Nanobody substitutions against a bacterial MalT-like TPR domain

The nanobody covered a mostly helical surface of a bacterial MalT-like TPR region domain-containing protein, where tryptophan, tyrosine and leucine side chains lay among charged ones. All effects described here come from computationally predicted structures and interfaces, and none was confirmed by experiment.

Target sequence: MDGLRKAGTTHHLPRGLLTRAWLRSLENYDEGARADLDEAWEIAERGPMRLHMADIHLYRARLFHGVKPCPWKSPQEDLATAERLINECGYHRRDGELADAKQAILGLKHSA

Starting nanobody: EVQLVESGGGLVRAGGSLRLSCAASLRFFTDDGYIIGWFRQDPGKEREFVAAIAIEDGLTSYPDSVKGRFTISKDNARNAVYLQMNNLKPEDTAVYYCAVFEEFSRSISEAAYWGQGTQVTVSS

Computed backbone of the complex, before any changes:
């Protein structure tokens, strides 16, 4: 992460922060994962980096749906926002991950 | 179908070193969104996180118990992940497993595949 913060590399920083948040969630370091997601959001929003914004909402929903209290409004709102951005931007590479998140968070089945 | 194979375990004296290898399926190195990690287990206990590497960008993570002593790395050309274990202690004795996680997995129970395990024994 520190190398990504050096001058001239901030446009790559949200992806590295998402990956680190994921690694931190696997090791049960939820506070650090939240901090990484919040920093990624600050950067992506300024762009705006709409594909990154969709990924951030998907990561927030998936990594934190079992965490109480939810650090943001709700996993359901994050999921809905991710779906809207994925569809608006034509970011269909994420369709499978979106369906999996719906199943995990809402109990909706993944269509074949 | 076998997705992960560990090797490199053995008996070593305290203070010694070992290098574990996890031979993995090509797709974990060519496709995006995989983490490969090492876990260890004492008899009768739950598996403990040891190290992980995000394959796409090489980011790594370690718990405090092994930081500075263990290093995880990858070799894309050989489709392998390695765990270099230095300054080994008797409490590092365990069966070591590699595992692969798909994107958004957040717990050990959500691993897509596990290897068979390799025994590491550290004698005092």
């Amino acid at each position: 992460m520190d190398g990504l913060r050096k001058a001239g590399t901030t446009h790559h920083l949200p992806r590295g922060l998402l990956t680190r948040a994921w690694l931190r969630s696997l090791e049960n370091y939820d506070e650090g994962a939240r901090a990484d997601l919040d920093e990624a959001w600050e950067i992506a929003e300024r762009g705006p980096m709409r594909l990154h914004m969709a990924d951030i909402h998907l990561y927030r929903a998936r990594l934190f749906h079992g965490v109480k209290p939810c650090p943001w409004k709700s996993p359901q709102e994050d999921l809905a926002t991710a779906e809207r951005l994925i569809n608006e931007c034509g970011y269909h590479r994420r369709d499978g991950e979106l369906a999996d998140a719906k199943q995990a968070i809402l109990g909706l089945k993944h269509s074949a | 179908e076998v997705q992960l194979v560990e090797s490199g375990g053995g008996l070593v004296r305290a203070g010694g070193s070992l290098r574990l290898s996890c031979a993995a399926s090509l797709r974990f190195f060519t496709d995006d969104g995989y983490i490969i990690g090492w876990f260890r287990q004492d008899p009768g206990k739950e598996r403990e996180f040891v190290a992980a590497i995000a394959i796409e960008d090489g980011l790594t993570s370690y718990p405090d118990s092994v930081k500075g002593r263990f290093t995880i790395s990858k070799d894309n050309a050989r489709n392998a992940v390695y765990l270099q274990m230095n300054n080994l202690k008797p409490e590092d004795t365990a069966v070591y497993y590699c595992a692969v996680f798909e994107e958004f997995s957040r717990s050990i129970s959500e691993a897509a595949y596990w290897g068979q395990g390799t025994q590491v024994t550290v004698s005092s």

Numbering is sequential along each chain. Initially, the binder's I35 in CDR1 rested on target W22, L23 and L26, CDR2 reached target R15, T19 and E27, and CDR3 lay across the target's W22, Y59 and R62. Each round altered the baseline, the best design up to that point, and was compared with it. All substitutions were in the binder.

Round 1, E102R+F104G+S107Y in CDR3, was predicted to stabilize the complex and became the baseline. R102 formed a salt bridge with target D100, where glutamate would have met a like charge. G104 gave up the phenylalanine's packing on target L58, Y59, R62, R94 and E97. Y107 reached much farther than serine, lying against target L63 and H65 and hydrogen bonding to the backbone of L63 and G66. With three simultaneous changes, none could be credited alone.

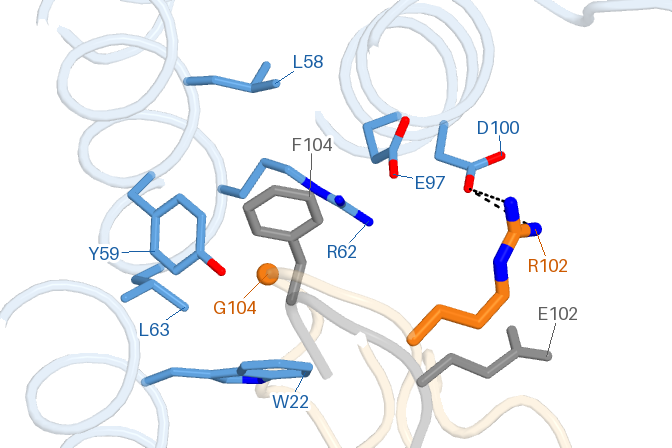
F104G and E102R with target W22, Y59, R62 and D100, showing old side chains in gray, new ones in orange and target residues in blue. These views use one predicted model apiece and draw its polar contacts as dashes; only those that persist from model to model count as bonds in the text.

S105G in round 2 brought a predicted gain and was kept. This CDR3 residue lost its hydrogen bond to target R62 but retained the one from its backbone to target W22, while binder E110 picked up a salt bridge with R62. Glycine may have let the loop settle more comfortably and left that arginine to a charged partner.

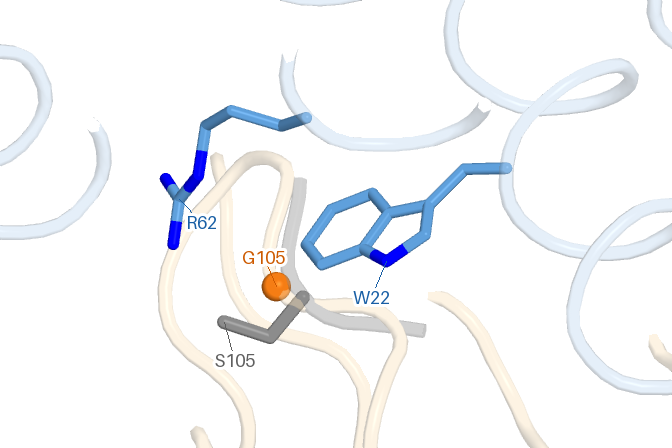
S105G beside target W22 and R62.

In round 3, Y107F reduced predicted binding and was dropped. Phenylalanine still lay against target H65, but without the hydroxyl it could not hydrogen bond to the backbone of target L63 and G66. The ring alone apparently supplied only part of what tyrosine offered.

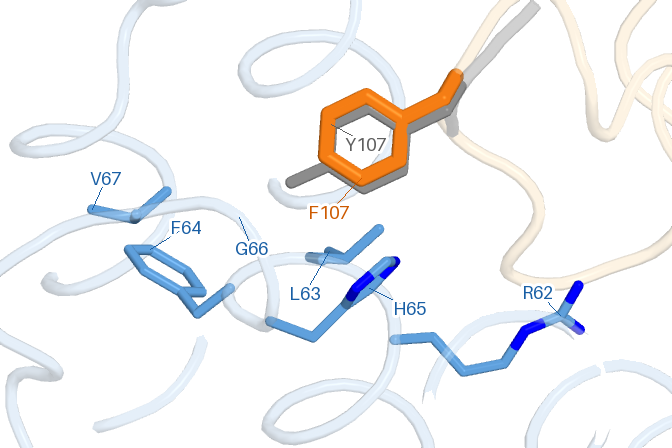
Y107F with target L63, H65 and G66.

Round 4 tried R106V in CDR3, which was predicted to destabilize the complex, so arginine stayed. It had packed against target S25 and L63, hydrogen bonded to the S25 backbone and to N28, and formed a salt bridge with D30. Valine made only nonpolar contacts, with target W22, L26 and L63. This site seemed to suit a long side chain ending in a hydrogen bond donor.

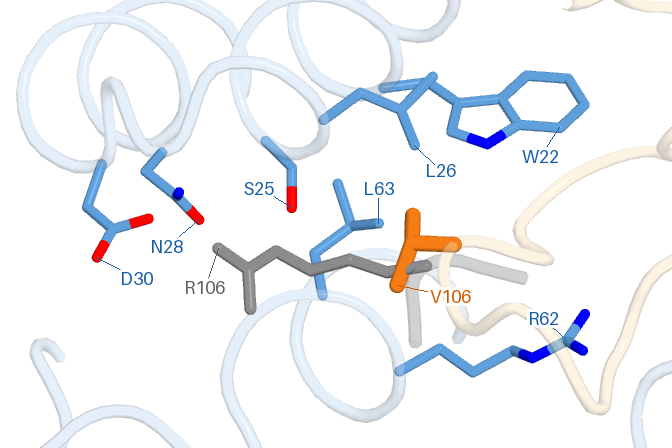
R106V among target W22, S25, L26, N28, D30 and L63.

F101I, in round 5, gave a predicted loss and was discarded. Isoleucine packed on target W22, which this CDR3 phenylalanine had only grazed, so the contacts did not explain the result.

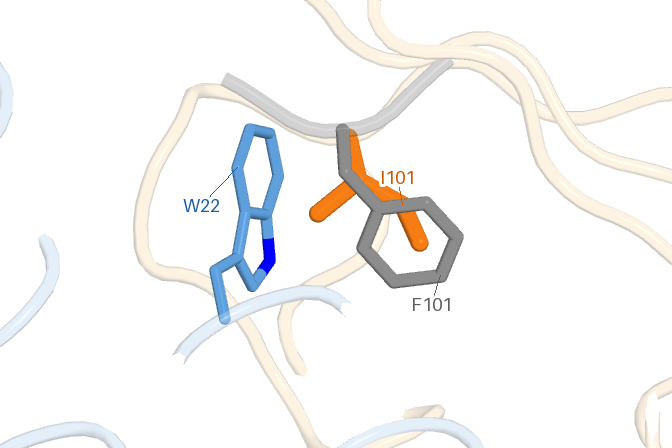
F101I next to target W22.

With R106K in round 6, predicted binding was essentially unchanged, and the baseline stood. Lysine lost the links to target N28 and D30, but hydrogen bonded to S25 and the L63 backbone and packed along S25, L26 and L63. Taken with the valine result, this suggested that reach and a positively charged tip mattered more than the particular salt bridge.

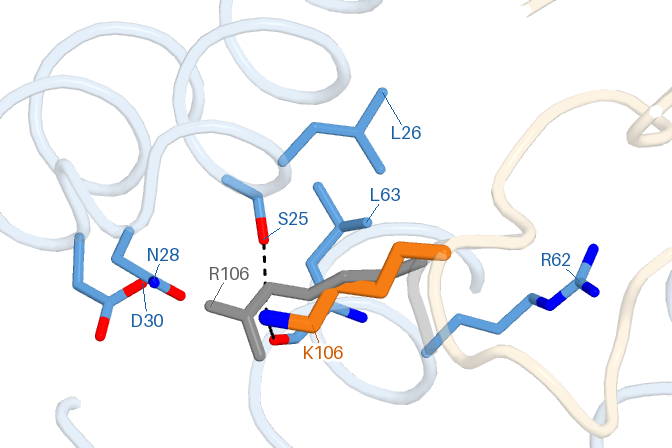
R106K with target S25, L26, N28, D30 and L63.

Round 7 introduced G33N in CDR1, and predicted binding improved. Glycine had only brushed target R15 and W22, whereas the asparagine amide hydrogen bonded to target T19. In CDR3, the G104 backbone gained a hydrogen bond to target R62, and R106 lost its salt bridge to target D30 while adding contacts with S25 and L26. The benefit may therefore have been spread over both loops. N33 was carried forward.

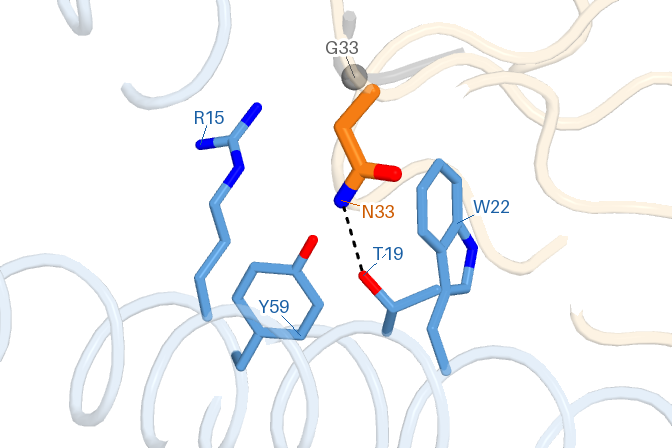
G33N near target R15, T19 and W22.

N33I+I35Y+R106M in round 8 was predicted to destabilize the complex greatly and was rejected. I33 lost the hydrogen bond to target T19 and found no stable partner. Y35 touched only W22 of the three hydrophobic target residues that isoleucine had covered. M106 traded the polar links to target S25 and N28 for packing around W22, Y59, R62 and L63. The whole nanobody shifted, and binder E56 lost its salt bridge to target R15. Any of the three substitutions could have contributed.

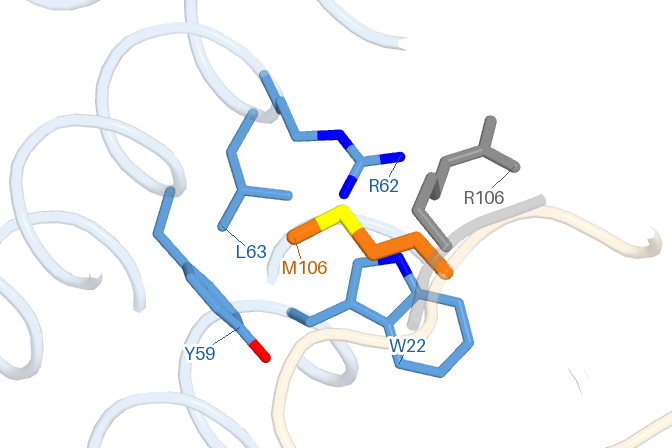
R106M with target W22, Y59, R62 and L63, the old binder overlaid on the new pose.

Round 9, L59V in CDR2, produced a large predicted loss and was not kept. Leucine had rested on target T19 and R20, while the shorter valine met target L23 instead. Farther off, the hydrogen bonds from binder G104 to target R62 and from binder R106 to the target S25 side chain disappeared, although R106 regained target D30. These modest rearrangements did not clearly account for so large an effect.

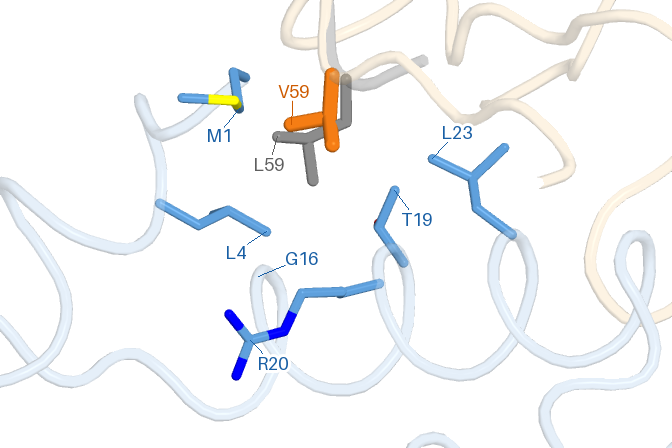
L59V with target T19, R20 and L23.

For I35P+L59M+G104S in round 10, predicted binding was sharply reduced, leaving the baseline in place. P35 held on to target W22 and L26 but lost L23, which M59 added to its contacts with T19 and R20. S104 lacked the backbone hydrogen bond that glycine had made to target R62. Salt bridges from binder E56 to target R15 and from binder K67 to target E27 also went. Proline might have strained the backbone, or serine crowded CDR3, but neither was tested alone.

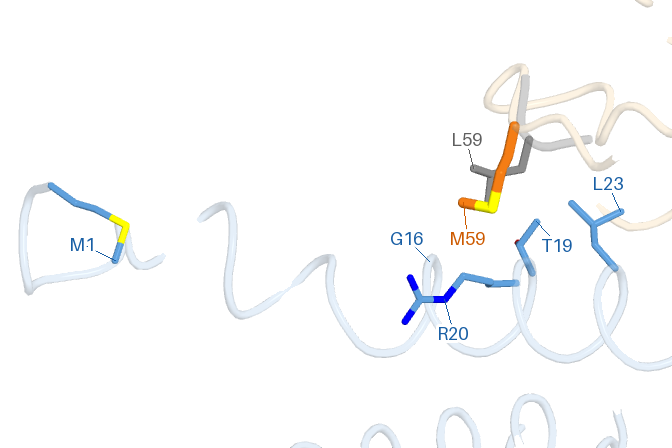
L59M beside target T19, R20 and L23.

S61N in round 11 left predicted binding about level and was not adopted. Like serine, asparagine at this CDR2 position packed on target L23 and hydrogen bonded to its backbone and to target E27. Either small polar side chain seemed able to do the job.

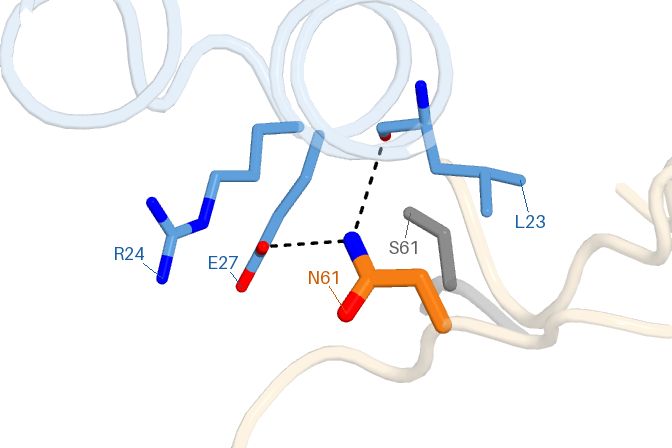
S61N with target L23 and E27.

Round 12 combined N33G+D57V+A111L, for a large predicted loss, and was set aside. Restoring glycine removed the hydrogen bond to target T19. V57 in CDR2 packed on T19, which aspartate had scarcely reached, while binder L59 moved from T19 to target L23. Position 111 in CDR3 had no lasting target contact with either side chain. Undoing round 7 plausibly contributed, but its share could not be separated.

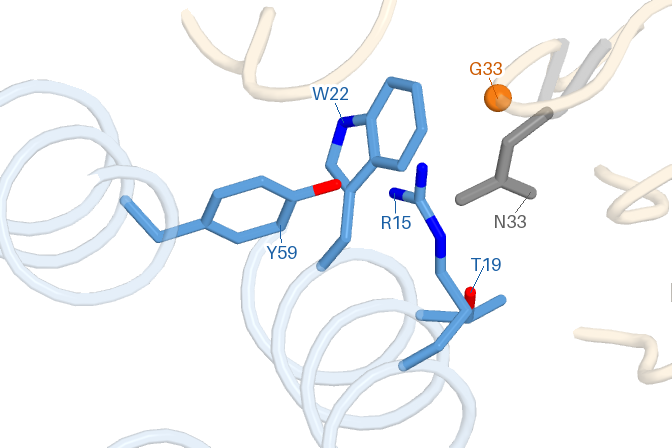
N33G near target R15, T19 and W22.

Y107G, in round 13, was predicted to destabilize the complex, and tyrosine was retained. Glycine gave up the ring's packing on target H65 and only skimmed L26, and neighboring binder R106 lost its hydrogen bond to the target S25 backbone. Together with Y107F, this suggested that the site favored the whole tyrosine side chain, ring and hydroxyl alike.

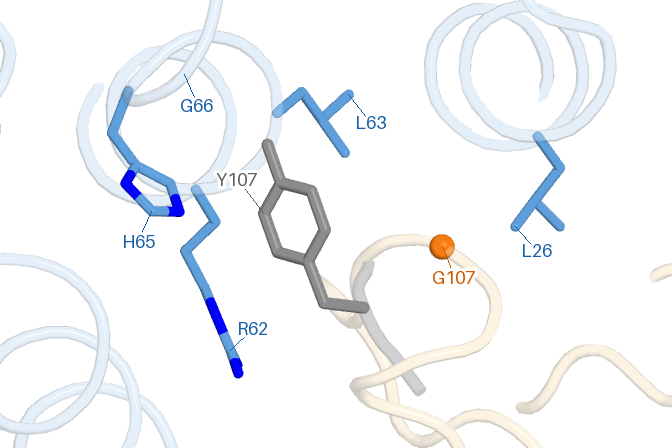
Y107G with target L26, L63, H65 and G66.

In round 14, Y34A in CDR1 reduced predicted binding and went no further. Both residues made only marginal contact with target W22, yet the hydrogen bonds from binder N33 to target T19 and from binder G104 to target R62 were lost. The tyrosine may have supported the binding loops from within the nanobody.

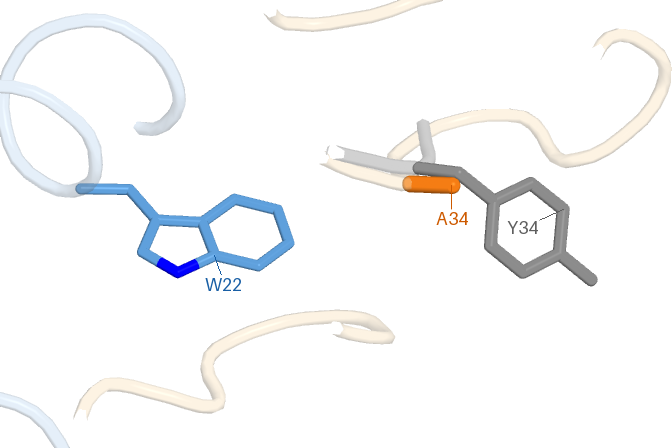
Y34A next to target W22.

L59N in round 15 left predicted binding roughly unchanged, so leucine remained. Asparagine lost the packing on target T19 and R20 and hardly reached L23, and CDR3 rearranged much as it had with valine. Losing the leucine contacts was therefore a poor explanation for round 9. Valine's branching next to the backbone, which leucine and asparagine both lack, may have been the difficulty.

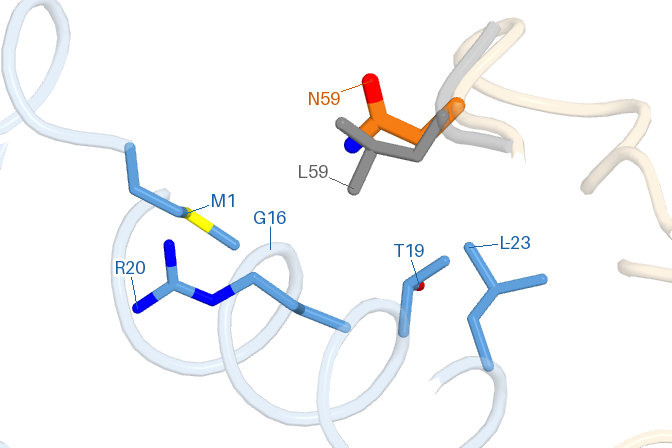
L59N with target T19, R20 and L23.

Round 16, I35L+R102K+E103S, was predicted to stabilize the complex and became the baseline. L35 kept target W22 and L23 but let go of L26. R102 had by then been making little contact, whereas K102 packed on target E97 and hydrogen bonded through its backbone to target R62. E103 had packed on target W22 and Y59, hydrogen bonded to Y59 and formed a salt bridge with R94, but it sat near the like charge of target D55. S103 kept the backbone bond to R62 and hydrogen bonded to both R94 and E97. A neutral hydroxyl may suit this mixed-charge patch better, though the three substitutions were not separated.

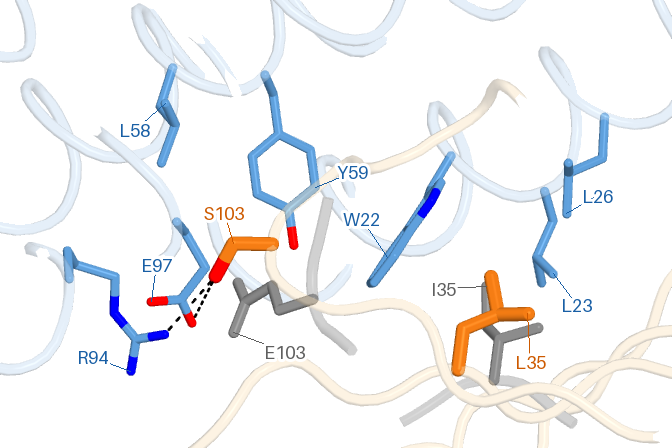
E103S and I35L with target W22, L23, L26, Y59, R94 and E97.

That design was the best overall, with a confidently modelled interface and a large predicted gain over the start. It carried G33N+I35L+E102K+E103S+F104G+S105G+S107Y, and its N33 now hydrogen bonded to target R15 rather than T19.

Final nanobody: EVQLVESGGGLVRAGGSLRLSCAASLRFFTDDNYLIGWFRQDPGKEREFVAAIAIEDGLTSYPDSVKGRFTISKDNARNAVYLQMNNLKPEDTAVYYCAVFKSGGRYISEAAYWGQGTQVTVSS

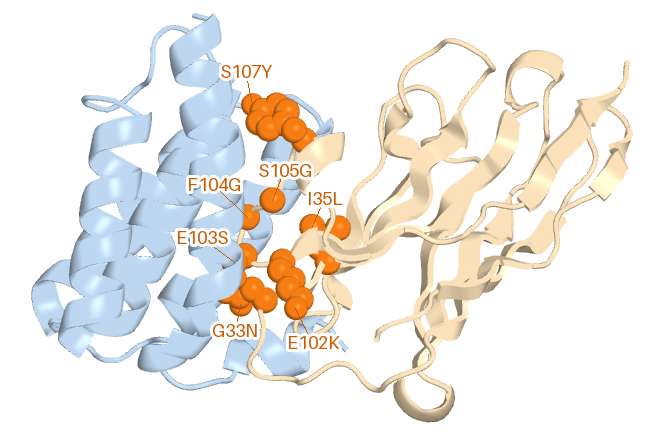
The whole final complex, with the target in pale blue, the binder in pale orange and side chains that differ from the start as orange spheres.

For this target, the predictions favored an interface carried largely by CDR3: tyrosine at binder position 107 against target H65 and the nearby backbone, arginine or lysine at 106 beside target S25 and L63, and glycine at 105 by target W22. K102, S103 and G104 suited the region around target R62, R94 and E97, with the caveat that each arrived in a combination. In the best model, binder E110 also paired with target R62, and binder D31 and D32 with target R93.

Outside CDR3, the predictions favored asparagine at binder position 33, an aliphatic side chain at 35 over target W22 and L23, serine or asparagine at 61 facing target E27, and leucine or asparagine at 59. They argued against valine at 59 or 106, against trimming Y107, and against Y34A and F101I, even though those two aromatic residues made little direct contact with the target.